A nanobody facing this site on the large ribosomal subunit protein bL21 has a mixed chemical problem to solve. The target's strands offer greasy side chains, charged lysines and backbone groups that can hydrogen-bond, with polar loops nearby. Which of these should the binder cover with hydrocarbon, and which need a polar partner?

Target sequence: MSYAIVQISGKQYKVSEGDKITVARLEAEEGETVKITDVLLASNGTDVKIGEPLVAGAEVSIRITEHNRAPKIRVAKFKSKSKYRKVNGHKQLQTLVEVIKIKA

Starting nanobody: QVQLVESGGGLVQAGGSLRLSCAASGATFRVIIWTWFRQAPGKEREFVAAVIVENDHITYLPSVKGRFTISRDNAKNTVYLQMSSLKPEDTAVYYCGGYVSSPGNEHELRYYWGQGTQVTVSS

Residues are numbered sequentially along each chain, rather than by an antibody scheme. All structures and outcomes here are computed, not measured. Each candidate adds substitutions to the baseline, the best design so far, and is compared with it.

## Candidate 1: CDR2 and CDR3

Is A50R/Y99F/L109S a tighter or a looser binder than the starting design? Much looser, by prediction. In the baseline, the binder's Ala50 grazes target Ile50 and Tyr99 rests on target Ile5, while Leu109 lies against target Ile5 and Lys14 and pairs its backbone with Gln12.

The candidate yields no reliable pose. Adding charge beside an isoleucine and shrinking a leucine could both be costly, but their effects cannot be separated.

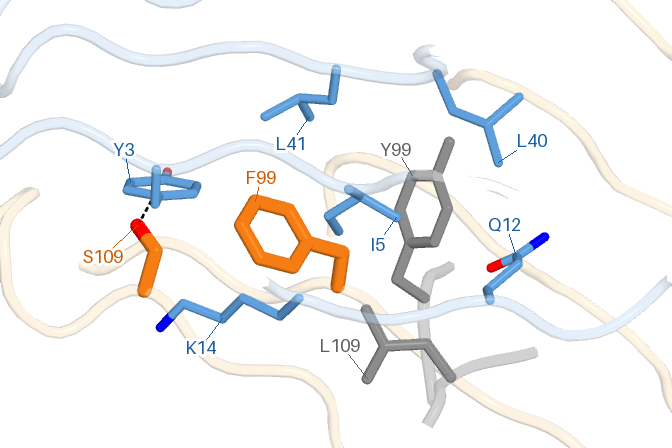
Y99F and L109S near target Ile5, Gln12 and Lys14, with old side chains in gray, new ones in orange and target residues in blue. These views use one predicted model apiece and draw its polar contacts as dashes; the description keeps to bonds found in a majority of the models.

## Candidate 2: Position 57

Were the binder to carry H57L, how would it fare? Likely better. The CDR2 histidine hydrogen-bonds to the backbone of target Thr46 and touches Val48. Leucine gives up that bond but lies along target Thr46, Asp47 and Val48, and the binder's Thr59 now reaches Val48 too. Broader packing apparently outweighs the hydrogen bond, and H57L joins the baseline.

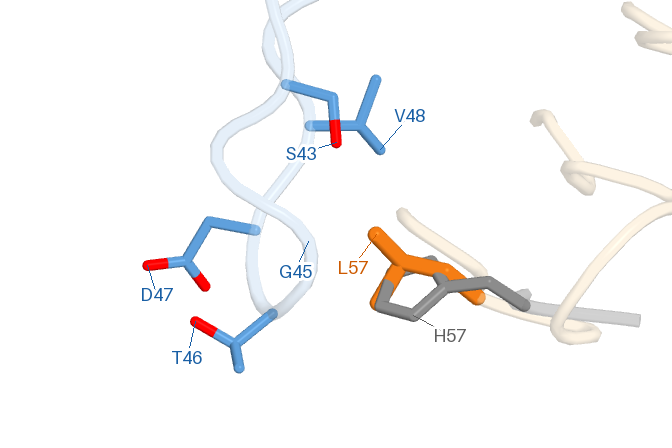
H57L beside target Thr46, Asp47 and Val48.

## Candidate 3: Position 52

Does I52L improve binding? No, it is predicted to be on a par. In CDR2, isoleucine only brushes target Tyr3 and Val48, whereas leucine settles against both. The closer fit brings no evident benefit, so isoleucine stays.

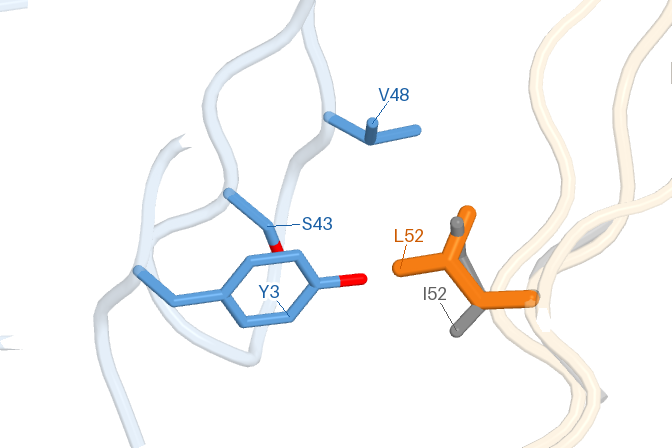
I52L near target Tyr3 and Val48.

## Candidate 4: Neighbours in CDR3

Is E108Y/L109Y an upgrade? No, it is a large predicted downgrade. The binder's Glu108 has a salt bridge to target Lys11 in the starting model, but by this baseline it merely skims Lys11 and Gln12. Tyr108 leans on that lysine, and Tyr109 keeps leucine's contacts with target Ile5, Gln12 and Lys14. The contacts do not explain the drop.

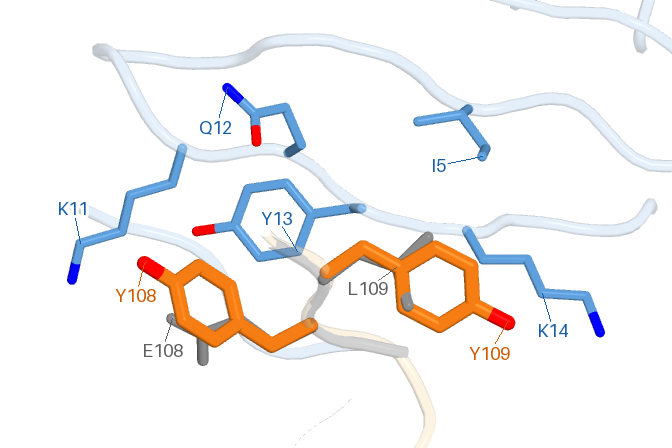
E108Y and L109Y beside target Ile5, Lys11, Gln12 and Lys14.

## Candidate 5: Along CDR3

Does Y99F/E108A/L109Y disrupt association? Yes, severely in the prediction, with no dependable pose. Both binder residues that cover target Ile5 change, and position 108 loses its charge. Tyr109 is shared with the previous candidate, which makes it a suspect, though it is never tried alone.

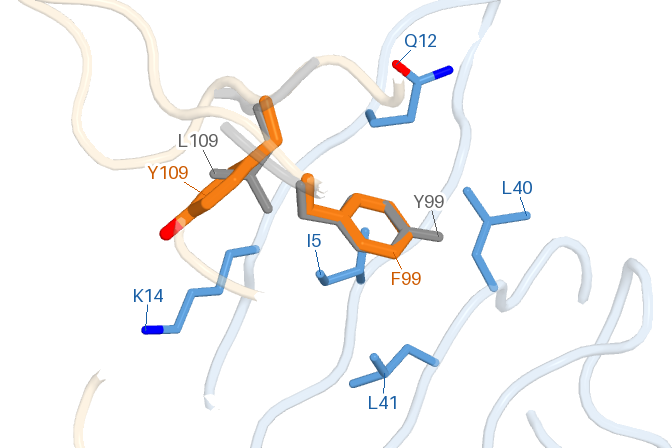
Y99F and L109Y near target Ile5, Gln12 and Lys14.

## Candidate 6: Positions 52, 54 and 99

Would I52F/E54R/Y99E compromise the binder's hold? Yes, it is expected to weaken greatly, and the complex cannot be modelled with confidence. Glu99 would put a charge where tyrosine covers target Ile5, while Arg54 replaces an acid near target Lys14 with a like charge. Either could hurt, as could the bulkier Phe52.

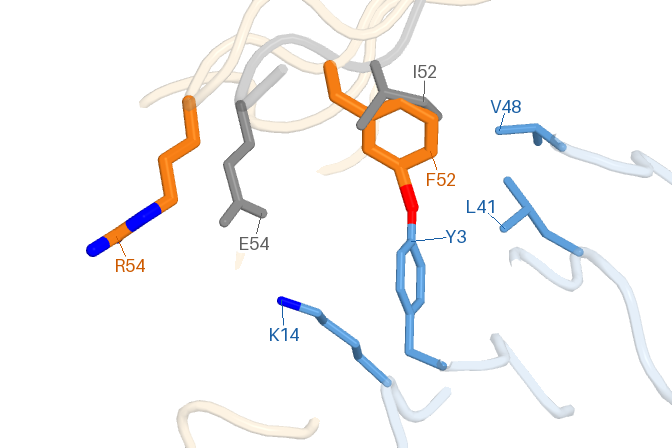
I52F and E54R near target Tyr3, Lys14 and Val48.

## Candidate 7: CDR1 and CDR3

Is I33L/E106D/L109F tighter or looser? Far looser, as modelled. The binder's Leu33 still meets target Leu41, but the shorter Asp106 loses glutamate's faint touch on target Lys14. Phe109 keeps leucine's contacts with target Gln12 and Lys14 yet leaves Ile5, hinting that a ring fits this spot less well.

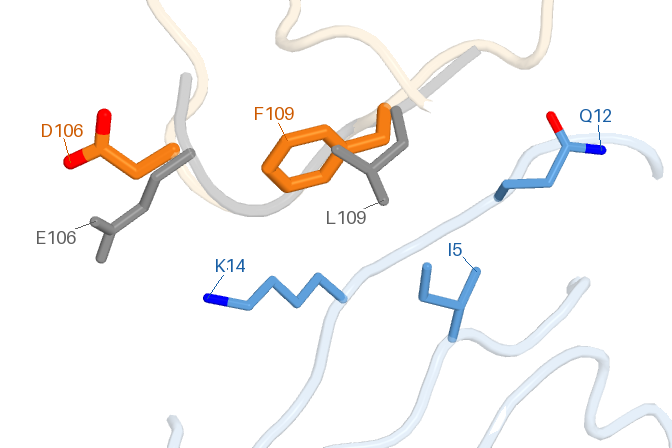
L109F and E106D near target Ile5, Gln12 and Lys14.

## Candidate 8: Position 33

How would the binder fare with I33V? Likely about the same. Valine in CDR1 reaches target Leu41 as isoleucine does, while the binder's Tyr99 and Leu109 add packing on target Leu40 and Gln12, respectively. A slightly smaller hydrophobic group seems sufficient, but the baseline keeps isoleucine.

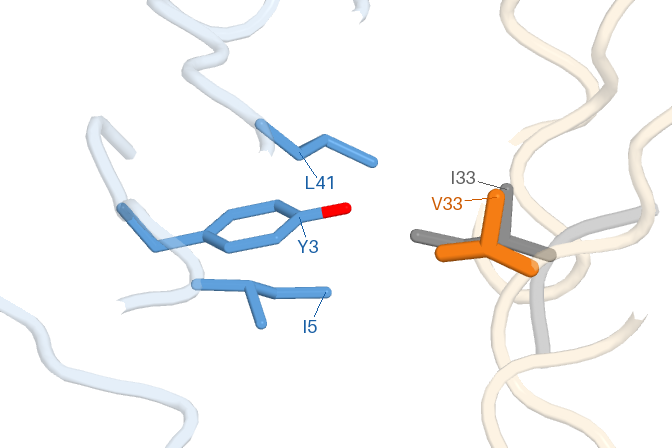
I33V beside target Leu41.

## Candidate 9: Positions 29 and 108

Does F29D/E108L improve binding? Yes, the prediction improves. Position 29 in CDR1 makes no lasting target contact before or after. Leu108 replaces glutamate's glancing contacts with packing on target Lys11 and Tyr13, and the binder's Leu109 closes onto target Gln12.

Lysine's charge sits at the end of a hydrocarbon stalk, so leucine is a plausible partner for it. Neither substitution is tested alone, and both are carried forward.

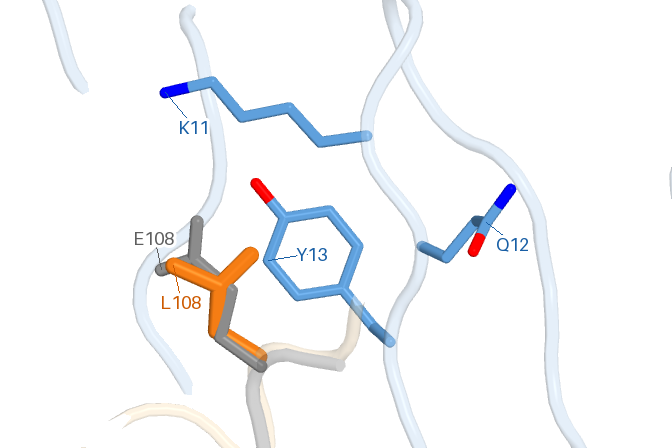
E108L beside target Lys11, Gln12 and Tyr13.

## Candidate 10: Position 99

Is Y99L an upgrade? No, it is a predicted downgrade. Leucine still touches target Ile5, but the binder's Ile33 leaves target Leu41 and its framework Phe47 leaves target Glu52. New contacts from binder Thr59 to target Ile50 and binder Leu109 to target Tyr13 do not compensate. The larger tyrosine may help seat the wider interface.

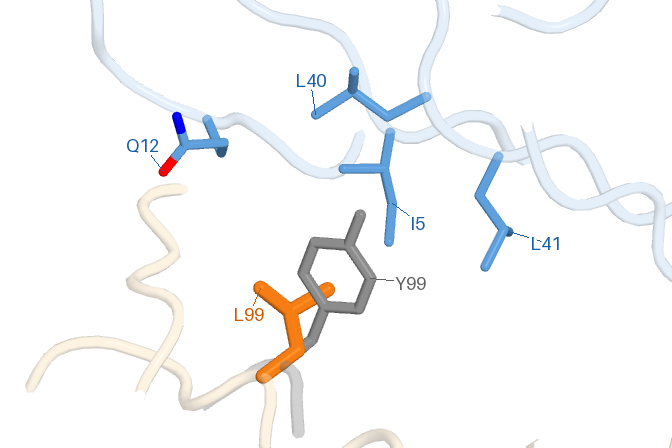
Y99L near target Ile5, Leu40 and Leu41.

## Candidate 11: Positions 52, 99 and 105

Does I52T/Y99W/N105D disrupt association? No, it is predicted to promote it. Where tyrosine covers target Ile5, Trp99 spans Ile5, Leu40 and Leu41 and hydrogen-bonds to Gln12. A broad ring bearing an NH suits a greasy patch with a polar edge.

The binder's Thr52 rests on target Val48, and Asp105, like the asparagine, makes no steady contact. Binder Leu57 gains target Gly45, while Tyr111 loses its backbone hydrogen bond to target Gln12. The gain belongs to the set, which enters the baseline.

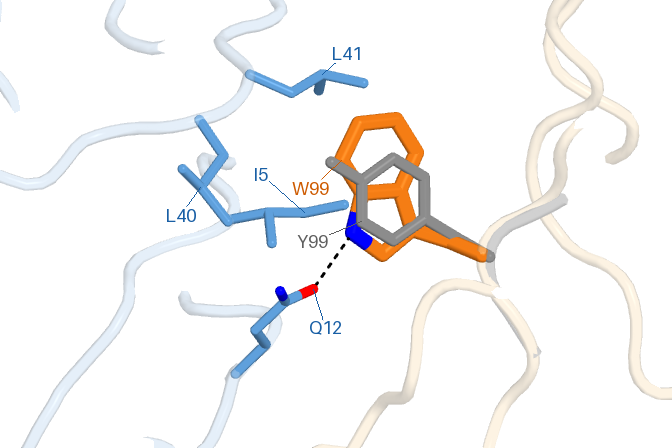
Y99W beside target Ile5, Gln12, Leu40 and Leu41.

## Candidate 12: Position 108

Would L108P compromise the hold? Yes, probably by a lot. Proline gives up leucine's packing on target Lys11 and Tyr13, only grazing Gln12 and Tyr13. The binder's Trp99 still touches target Gln12 but loses its hydrogen bond there and its contact with Leu41. Proline's short, rigid ring may both uncover the strand and distort CDR3.

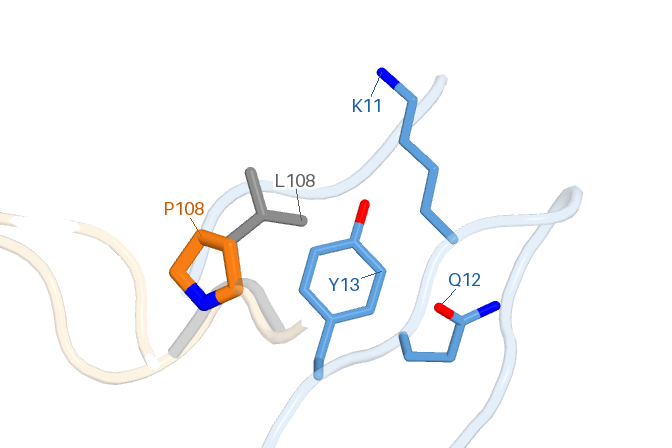
L108P near target Lys11, Gln12 and Tyr13.

## Candidate 13: Positions 52, 99 and 108

Is T52R/W99M/L108E tighter or looser? It is predicted to be much looser, and no trustworthy pose emerges. Charges replace the binder residues lying on target Val48 and Tyr13, and flexible methionine replaces the ring over target Ile5. Poorer coverage of these hydrophobic surfaces is a plausible cause.

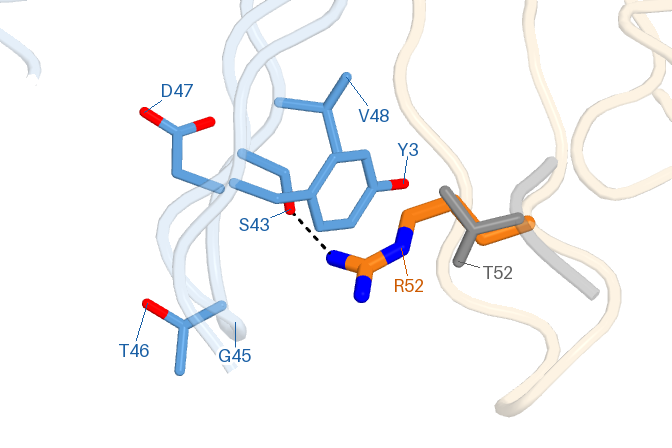
T52R near target Tyr3 and Val48.

## Candidate 14: Positions 107 and 108

How would H107L/L108I fare? Likely worse. The binder's His107 hydrogen-bonds to the backbone of target Lys14 through both its main chain and its ring, and lies against Asp19 and Ile21. Leucine keeps only the main-chain bond.

Ile108 holds target Tyr13 but lets go of Lys11, and binder Trp99 again loses its Gln12 hydrogen bond and Leu41 contact. Either substitution could be responsible.

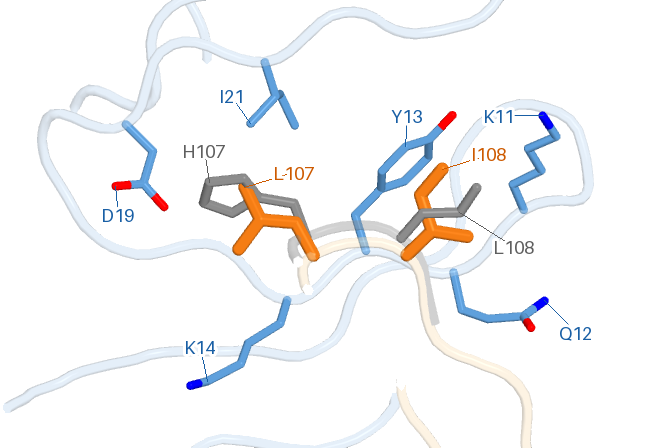
H107L and L108I near target Lys11, Tyr13, Lys14, Asp19 and Ile21.

## Candidate 15: Across the CDRs

Does I32L/T52P/L108I improve binding? No, predicted binding declines. Binder position 32 stays at the fringe of target Lys14, Pro52 draws back from target Val48, and Ile108 again misses target Lys11. Elsewhere, the binder gains contacts with target Tyr3 and the Val48 backbone but loses packing on Asp47 and Asp19. Isoleucine branches nearer the backbone than leucine, which may limit its reach at 108.

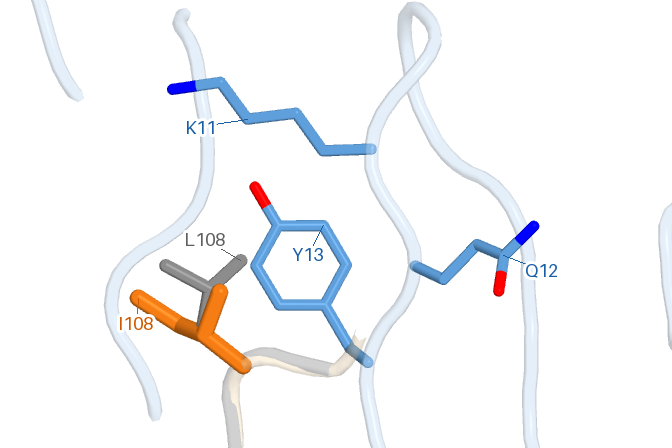
L108I beside target Lys11 and Tyr13.

## Candidate 16: Positions 108 and 109

Is L108I/L109D an upgrade? No, the modelled downgrade is large. Asp109 loses leucine's whole footing on target Ile5, Gln12 and Lys14. Ile108 takes over the backbone pairing with Gln12 and touches Gln12 through Lys14, suggesting that the loop has slipped. The side chains of binder Trp99 and His107 lose their hydrogen bonds too. Despite the nearby lysine, an acid seems ill suited to position 109.

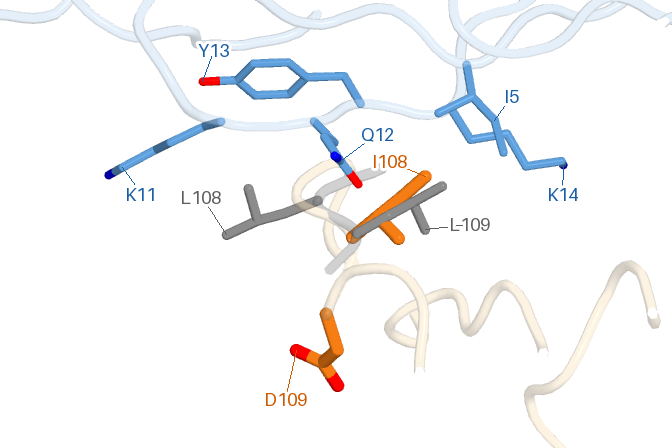
L108I and L109D near target Ile5, Gln12, Tyr13 and Lys14.

## Candidate 17: Positions 55, 57 and 111

Does N55L/L57F/Y111I disrupt association? Yes, strongly, according to the prediction. Binder position 55 remains barely in reach of target Gly45, Phe57 trades target Asp47 for Val48, and Ile111 presses closer to target Gln12. Meanwhile, binder Trp99 and Phe47 lose their hydrogen bonds to target Gln12 and Glu52. Those losses may matter, but they cannot be assigned to one substitution.

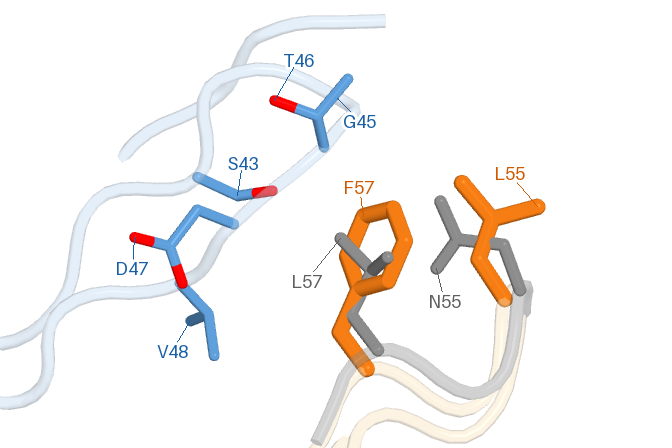
L57F and N55L beside target Gly45, Thr46, Asp47 and Val48.

## What this target wants

The best design overall is candidate 11, carrying F29D/I52T/H57L/Y99W/N105D/E108L. It is predicted to bind far better than the start, with a confidently modelled interface.

Final sequence: QVQLVESGGGLVQAGGSLRLSCAASGATDRVIIWTWFRQAPGKEREFVAAVTVENDLITYLPSVKGRFTISRDNAKNTVYLQMSSLKPEDTAVYYCGGWVSSPGDEHLLRYYWGQGTQVTVSS

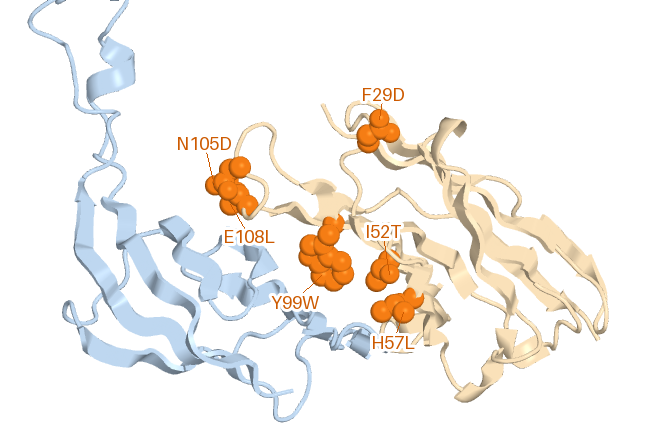
The whole final complex, with the target in pale blue, the binder in pale orange and side chains that differ from the start as orange spheres.

The predictions favor a CDR3 that pairs with the target's backbone while covering the hydrocarbon around it. That means a large aromatic at 99, with tryptophan over target Ile5, Leu40 and Leu41, and histidine at 107 to bond with the Lys14 backbone. It also means leucine at 108 against target Lys11 and Tyr13, and leucine at 109 against Ile5, Gln12 and Lys14.

Outside CDR3, they favor leucine at 57 along the target's Gly45 to Asp47 loop, and isoleucine or valine at 33 on target Leu41. Modest, uncharged side chains at 50, 52 and 59 meet target Ile50 and Val48, while framework Phe47 sits on target Ile50 and Glu52.

The clearest things to avoid are proline at 108 and leucine at 99. Replacing Leu109, or placing charge against the hydrophobic patches, also accompanies much weaker predicted binding, though always alongside other substitutions.